The binder covers a patch of the SH2 domain of human SH2 domain-containing protein 2A where strands and loops present several phenylalanines and a valine, alongside polar and charged side chains. The binder is a 116-residue nanobody, and each chain is numbered sequentially, with no antibody scheme. All structures and effects on binding here are computed predictions, not laboratory measurements.

Target sequence: WFHGFITRREAERLLEPKPQGCYLVRFSESAVTFVLTYRSRTCCRHFLLAQLRDGRHVVLGEDSAHARLQDLLLHYTAHPLSPYGETLTEPL

Starting nanobody: EVQLVESGGGLVQPGRSLTLSCAASGFTVSNYIVGWYRQAPGKQRELVAAIGGGLIYYADSVKGRFTISRDNAKNSIYLQMNSLRPEDTALYYCAWRDFIRGRLYWGQGTQVTVSS

Structure prediction before any mutation:
Amino acid sequence: WFHGFITRREAERLLEPKPQGCYLVRFSESAVTFVLTYRSRTCCRHFLLAQLRDGRHVVLGEDSAHARLQDLLLHYTAHPLSPYGETLTEPL
Amino acid sequence: EVQLVESGGGLVQPGRSLTLSCAASGFTVSNYIVGWYRQAPGKQRELVAAIGGGLIYYADSVKGRFTISRDNAKNSIYLQMNSLRPEDTALYYCAWRDFIRGRLYWGQGTQVTVSS
């Protein structure tokens, strides 16, 4: 699921033909952090992943923190991301 | 407060090695993602390597030649650069995003020049 240093546009191109909820994680050069990108109904959504002082990961704007990125991703297959109310389905 | 201080740059011949250091203060490097970046004259800044979140990433142009690592006791990030080429000539600096303060921090950089 980690696609390294691909751009926002490249991530959108990869996910455009995929089912809703298909997702990847990339590193944003400009934001200097990970980005969760997933296929929504008509477009892709992009969420910055922040790190807390204790090293846990959280989706910026959410309140569920996880020790590992894979735990965060697994959590959102069962719990919707706000504000869109969508869940992740499977990694690209 | 928050500081990133790079060191270890210099003038070297092609094929030689350098080790760059990024000494961090004001945050704990082991808990965050820190990236090494470079900017050559007349070129856009590019990501070279990043470490954090249980992942290490390298740009394709440096993969196999450069190694990123960290020393948590010294709160420092390192970039071991082997088999240096003239195209590696750039200002090298590290970066960290502070989500609490809403700021992106850069060091001042250390110059690496690879020339025969």

Mutations are always in the binder. Each mutant is built from and compared with the working design, the best so far.

Could Asn31Thr+Leu104Ile boost affinity for the target? Asn31 in CDR1 hydrogen-bonds to the backbone of target Arg53 and rests against Arg53, Asp54 and Gly55. Leu104 in CDR3 touches target Val32.

Result: Yes, predicted binding rises, and this becomes the working design. Thr31 trades the loop contacts for a backbone hydrogen bond to target Gln51. Ile104 stays on target Val32, where binder Arg97 and Trp106 replace Tyr37 and Ala95. Either mutation could be responsible.

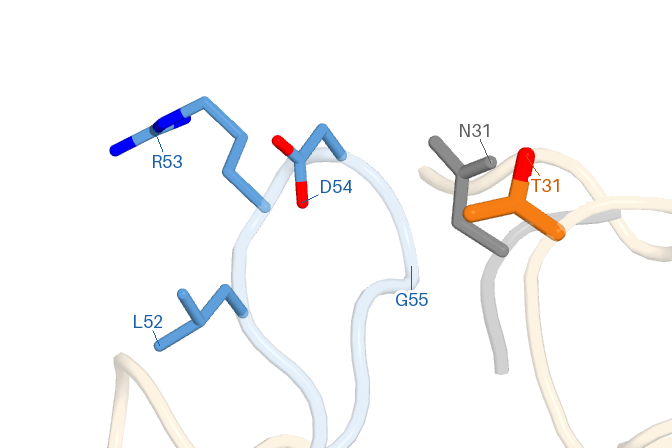
Asn31Thr beside target Leu52 to Gly55, with the old side chain gray, the new one orange and target residues blue. These views use one predicted model apiece and draw its polar contacts as dashes; the text goes by what most predictions agree on, which may be fewer bonds.

Evaluate Gly52Asp+Arg97Trp: better binder, worse binder, or equivalent? Gly52 in CDR2 grazes target Phe34. Arg97 in CDR3 hydrogen-bonds to the backbone of target Ala31 and touches Val32.

Result: A far worse binder in the prediction, with no reliable placement on the target. Aspartate may put an unpaired charge beside an aromatic ring, and rigid tryptophan may fail to reproduce arginine's hydrogen bond.

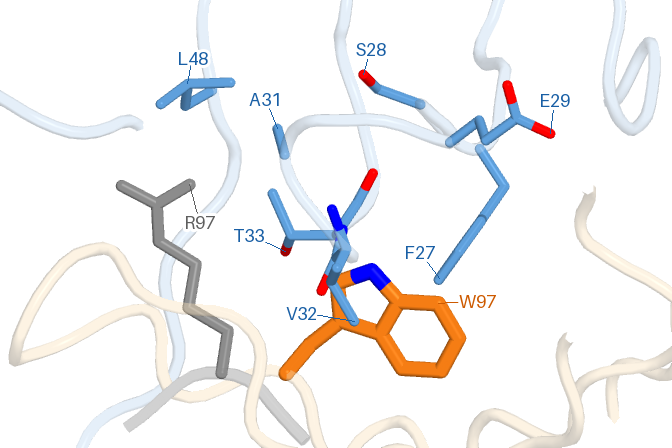
Arg97Trp, overlaid on the earlier design's pose, near target Ala31, Val32 and Thr33.

Is binding gained or reduced with Ala50Pro+Tyr57Trp+Ala95Ile? In CDR2, Ala50 touches target Phe5 and Phe27, and Tyr57 lies against target Phe2, Gly4 and Phe5. Ala95 in CDR3 just reaches target Val32.

Result: Gained, as modelled, and all three carry forward. Pro50 and Trp57 keep the same partners. Ile95 presses on target Val32 while binder Ile104 and Trp106 lose it, and binder Ile100 picks up target Leu52. Added nonpolar surface may help, though no single mutation can be credited.

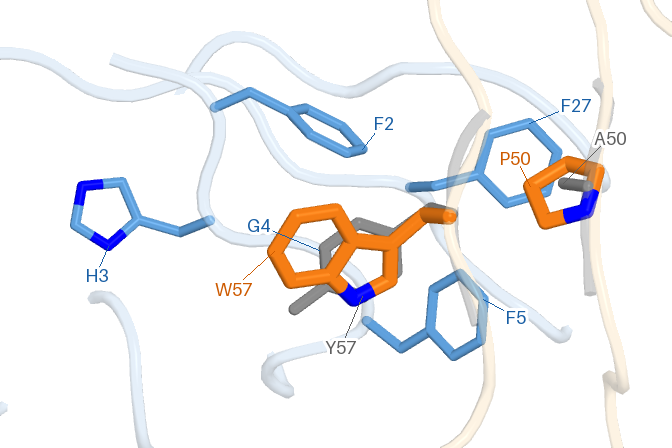
Tyr57Trp+Ala50Pro with target Phe2, Gly4, Phe5 and Phe27.

Could Tyr32Ala+Pro50Ala+Trp57Ala strengthen binding? Tyr32 in CDR1 touches target Gln51 and hydrogen-bonds to the backbone of Arg53. Pro50 and Trp57 together cover target Phe2, Gly4, Phe5 and Phe27.

Result: Yes, binding is predicted to improve, making this the working design. Ala32 only brushes target Gln51, but the other two alanines still reach the phenylalanines. Binder Thr31 gains target Asp54 and binder Leu55 gains target Leu69, while binder Ile100 loses target Leu52 and binder Arg101 nears the like-charged target Arg53. Smaller side chains may let the nanobody settle differently.

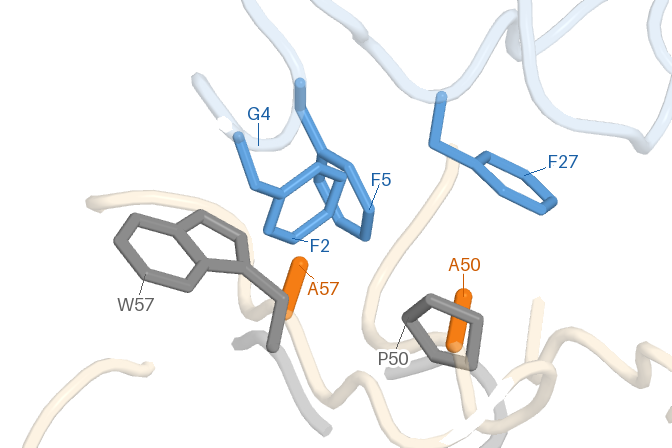
Trp57Ala+Pro50Ala with target Phe2, Gly4, Phe5 and Phe27.

Does Gly52Asp+Arg97His make a better, worse or equivalent binder? Gly52 lies at the edge of target Phe34, and Arg97 hydrogen-bonds to the backbone of target Ala31.

Result: A much worse predicted binder, with no dependable complex. Histidine may be too short for arginine's bond, but Asp52 is shared with the earlier Trp97 mutant and could account for both losses.

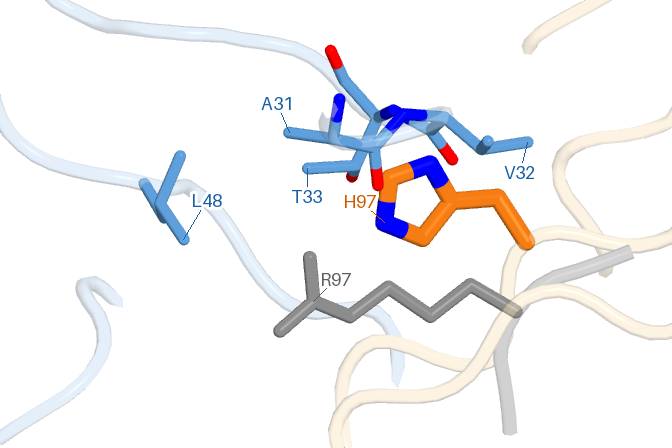
Arg97His, overlaid on the earlier design's pose, near target Ala31, Val32 and Thr33.

Is binding gained or reduced with Leu55Glu+Phe99Asn? Leu55 in CDR2 sits among target Trp1, Phe2, Phe34 and Leu69. Phe99 in CDR3 rests on target Thr33 and Ala50.

Result: Sharply reduced in the prediction, and the binder's position is uncertain. Both mutations replace a hydrophobic contact residue with a polar one, and burying glutamate's charge among aromatic rings would probably be costly.

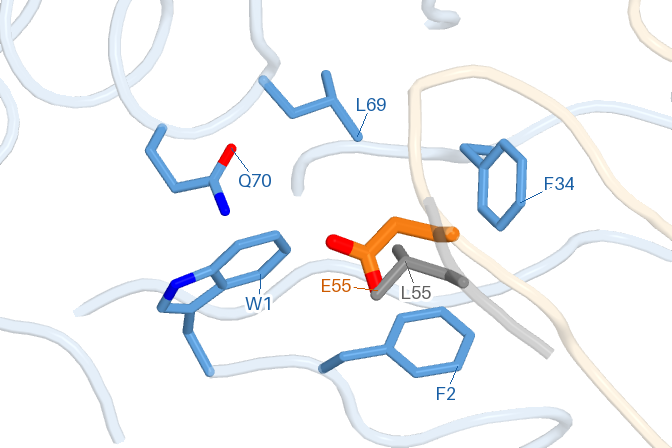
Leu55Glu with target Trp1, Phe2, Phe34 and Leu69.

Could Ile95Ala boost affinity? Ile95 leans on target Val32.

Result: Yes, predicted binding improves, and the working design takes Ala95. The alanine still touches target Val32 and no other contact changes, so the extra bulk appears unnecessary. The contacts do not show why less is better.

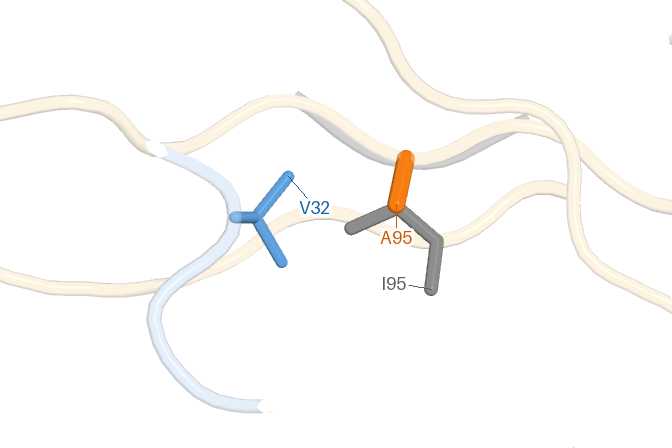
Ile95Ala beside target Val32.

Evaluate Ala57Phe: better binder, worse binder, or equivalent? Ala57 touches target Phe2 and Phe5.

Result: A far worse binder as computed, with no trustworthy docking. The ring may crowd the interface as it now sits. Yet earlier designs accommodate tyrosine and tryptophan here, so size alone is not the explanation.

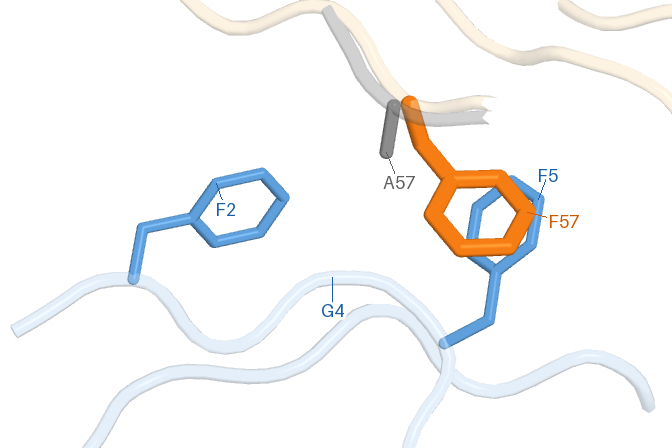
Ala57Phe, overlaid on the earlier design's pose, with target Phe2, Gly4 and Phe5.

Is binding gained or reduced with Thr31Ser+Tyr58Trp? Thr31 now hydrogen-bonds to target Gln51 and the Arg53 backbone, and touches Asp54 and Gly55. Tyr58 in CDR2 skims target Phe5.

Result: Predicted binding is reduced. Ser31 keeps only faint contact with target Gln51 to Gly55, although the backbone of binder Ala32 now bonds to target Gln51. Trp58 stays peripheral. Losing threonine's methyl group may loosen the fit, but either mutation could carry the cost.

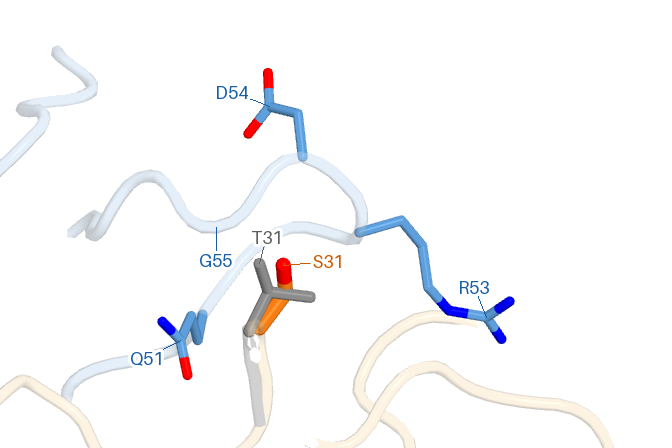
Thr31Ser with target Gln51, Arg53, Asp54 and Gly55.

Could Gly53Gln+Ala57Tyr strengthen binding? Gly53 in CDR2 lightly meets target Phe34, His57 and Leu69, while Ala57 touches target Phe2 and Phe5.

Result: No, modelled binding drops steeply. Gln53 touches target Phe34 and Leu49 and makes hydrogen bonds with target Ala50, Gln51 and His57, and Tyr57 adds target Gly4. However, binder Leu55 leaves target Leu69, and binder Ile100 and Arg101 leave target Arg53. The larger residues may shift the binder, so new hydrogen bonds need not mean a better design.

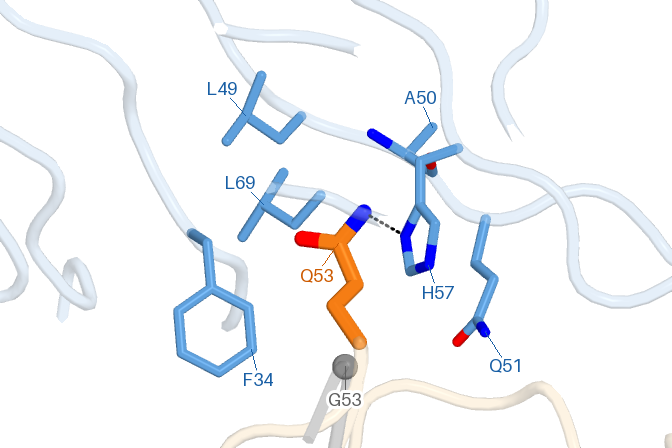
Gly53Gln with target Phe34, Ala50, Gln51 and His57.

Does Phe99Leu make a better, worse or equivalent binder? Phe99 lies against target Thr33 and Ala50.

Result: A worse binder by prediction. Leu99 keeps target Ala50 but misses Thr33, and binder Ile100 loses target Arg53. Hydrophobicity alone seems insufficient, and the broad ring probably spans this surface better.

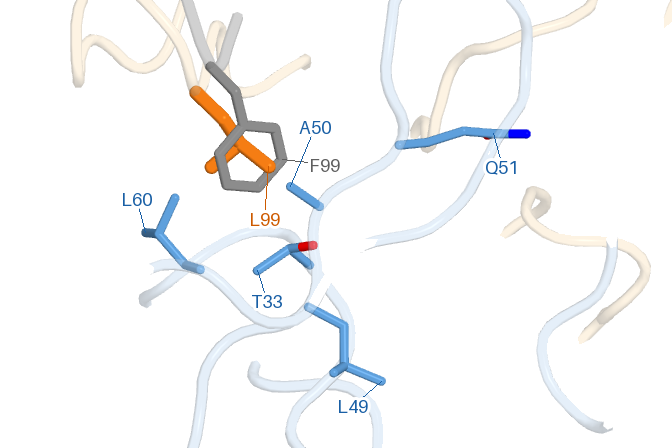
Phe99Leu with target Thr33, Leu49, Ala50 and Leu60.

Is binding gained or reduced with Ile33His? Ile33 in CDR1 nestles against target Phe27, Phe34 and Gln51.

Result: Reduced, as computed. His33 hydrogen-bonds to target Thr33 and Gln51 and keeps Phe34, but gives up Phe27. Binder Thr31 loses its bond to target Arg53, while binder Tyr37 and Arg97 gain target Val32. The new polar bonds apparently do not repay those losses.

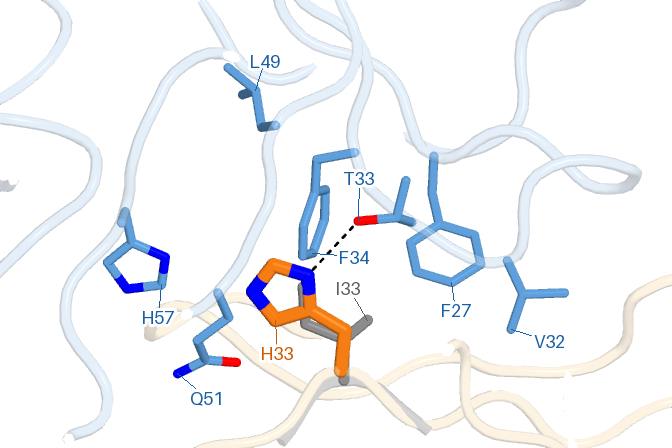
Ile33His with target Phe27, Thr33, Phe34 and Gln51.

Could Ile33Tyr+Ala50Leu+Tyr58Ile boost affinity? Ile33 touches target Phe27, Phe34 and Gln51, binder Ala50 touches target Phe5 and Phe27, and Tyr58 hardly reaches target Phe5.

Result: No, predicted binding falls a long way, and no convincing arrangement emerges. Enlarging two residues that both face target Phe27 may overfill the space.

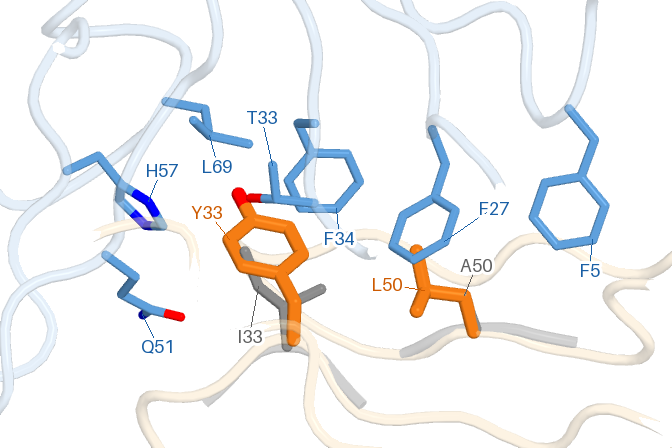
Ile33Tyr+Ala50Leu, overlaid on the earlier design's pose, with target Phe5, Phe27, Phe34 and Gln51.

Evaluate Tyr58Trp alone: better binder, worse binder, or equivalent? Tyr58 makes only glancing contact with target Phe5.

Result: A worse predicted binder. Trp58 is just as marginal, so the contacts offer no explanation. This mutation could account for the loss with Thr31Ser+Tyr58Trp, leaving serine's effect unresolved.

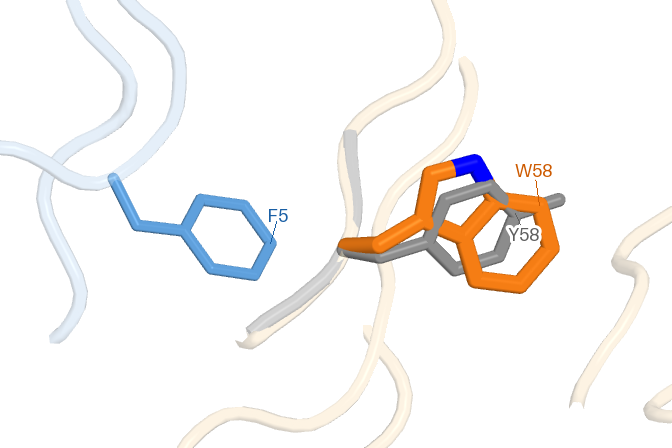
Tyr58Trp beside target Phe5.

Is binding gained or reduced with Thr31Asn+Ile56Thr+Ile104Leu? Thr31 bonds to target Gln51 and Arg53 and touches Asp54 and Gly55. Ile56 in CDR2 grazes target Phe2, and Ile104 touches target Val32.

Result: Neither; predicted binding is about unchanged, and the working design stays. Asn31 retains target Gln51 and Gly55, Thr56 remains peripheral, and Leu104 holds target Val32. Binder Tyr37 and Arg97 gain packing against target Val32 and Ala31 respectively, while binder Leu55 loses target Leu69. Undoing the first mutant costs little here, so its benefit may depend on the surrounding sequence.

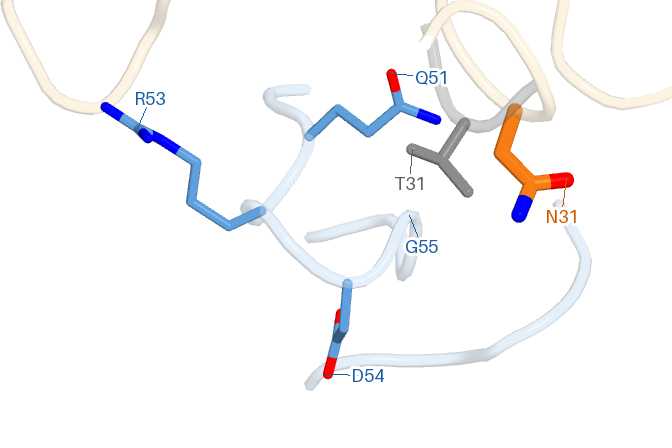
Thr31Asn with target Gln51, Arg53, Asp54 and Gly55.

Could Ile33Asp+Trp96Ala+Phe99Asn strengthen binding? Ile33 meets target Phe27, Phe34 and Gln51, Trp96 in CDR3 brushes target Val32, and Phe99 covers target Thr33 and Ala50.

Result: No, computed binding is far weaker, with no reliable bound structure. Two hydrophobic contacts are probably lost, and removing Trp96 may also disturb the shape of CDR3.

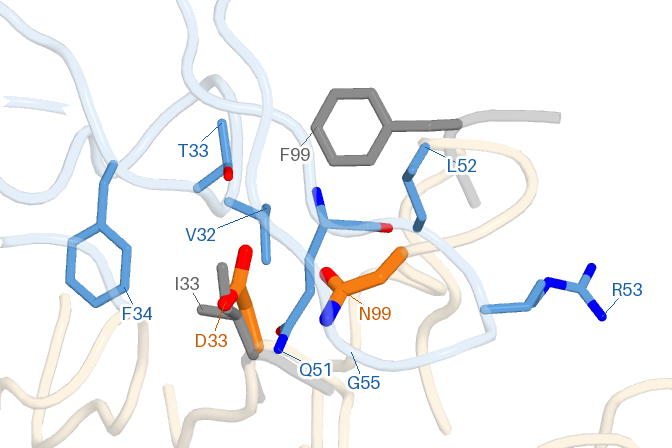
Ile33Asp+Phe99Asn, overlaid on the earlier design's pose, near target Thr33, Phe34 and Gln51.

Does Gly26Trp make a better, worse or equivalent binder? Gly26 in CDR1 scarcely reaches target Arg53.

Result: Roughly equivalent in the prediction, and it is not carried forward. Trp26 finds no consistent target contact, presumably because it lies outside the interface.

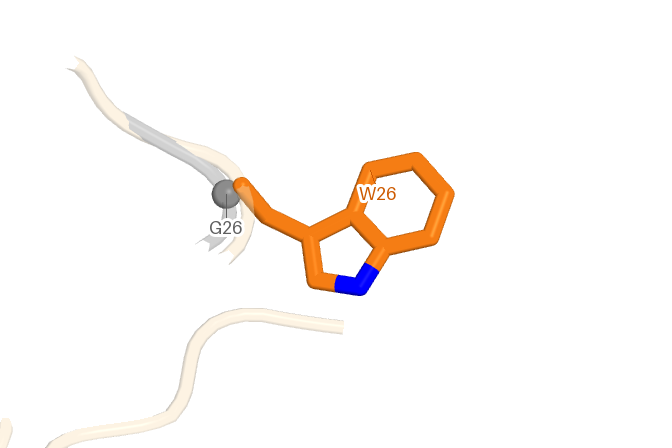
Gly26Trp, with no target residue close enough to be drawn.

Is binding gained or reduced with Gly52Asn+Gly53Arg+Arg97Lys? Both glycines skim target Phe34, and Gly53 also nears target His57 and Leu69. Arg97 bonds to the backbone of target Ala31.

Result: Greatly reduced, as modelled, with no well-defined placement. The glycines may leave room, or allow a turn, that larger residues cannot. Lysine may also be a poor substitute for arginine's hydrogen-bonding group.

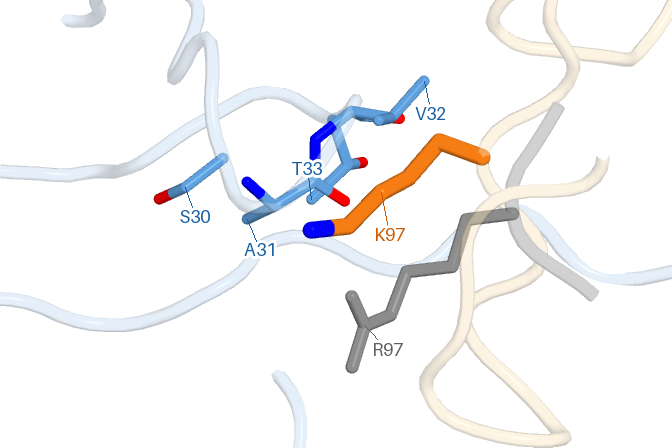
Arg97Lys, overlaid on the earlier design's pose, near target Ser30 to Thr33.

The best design overall is the working design reached with Ile95Ala. It differs from the start by Asn31Thr+Tyr32Ala+Tyr57Ala+Leu104Ile and is predicted to bind far better, with a confidently modelled interface.

Final sequence: EVQLVESGGGLVQPGRSLTLSCAASGFTVSTAIVGWYRQAPGKQRELVAAIGGGLIAYADSVKGRFTISRDNAKNSIYLQMNSLRPEDTALYYCAWRDFIRGRIYWGQGTQVTVSS

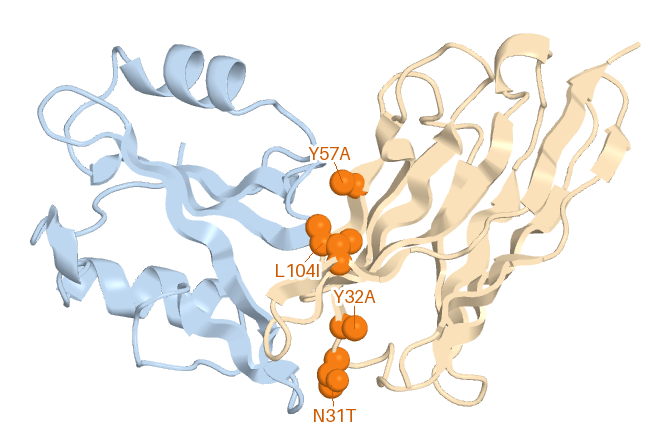
The whole final complex, with the target pale blue, the binder pale orange and side chains that differ from the start as orange spheres.

What does this target want from a binder? The predictions favor compact nonpolar side chains over its phenylalanines: Ile33 against target Phe27 and Phe34, Leu55 among target Trp1, Phe2, Phe34 and Leu69, and alanines at binder positions 50 and 57 beside target Phe5. In CDR3 they prefer phenylalanine to leucine at 99 and alanine to isoleucine at 95, while either isoleucine or leucine at 104 reaches target Val32.

Around this core, the favored design hydrogen-bonds mostly to target backbone: Thr31 to target Arg53, framework Tyr37 to target Glu29, and Arg97 to target Ala31. The backbones of binder Thr31 and Leu47 add bonds to target Gln51 and Glu29.

The predictions argue against polar residues at binder positions 33, 55 and 99, tryptophan at 58, and returning a ring to 57 in this design. They also favor keeping Gly52, Gly53 and Arg97, although these, like Leu55, are changed only in combination, so their individual importance remains an inference.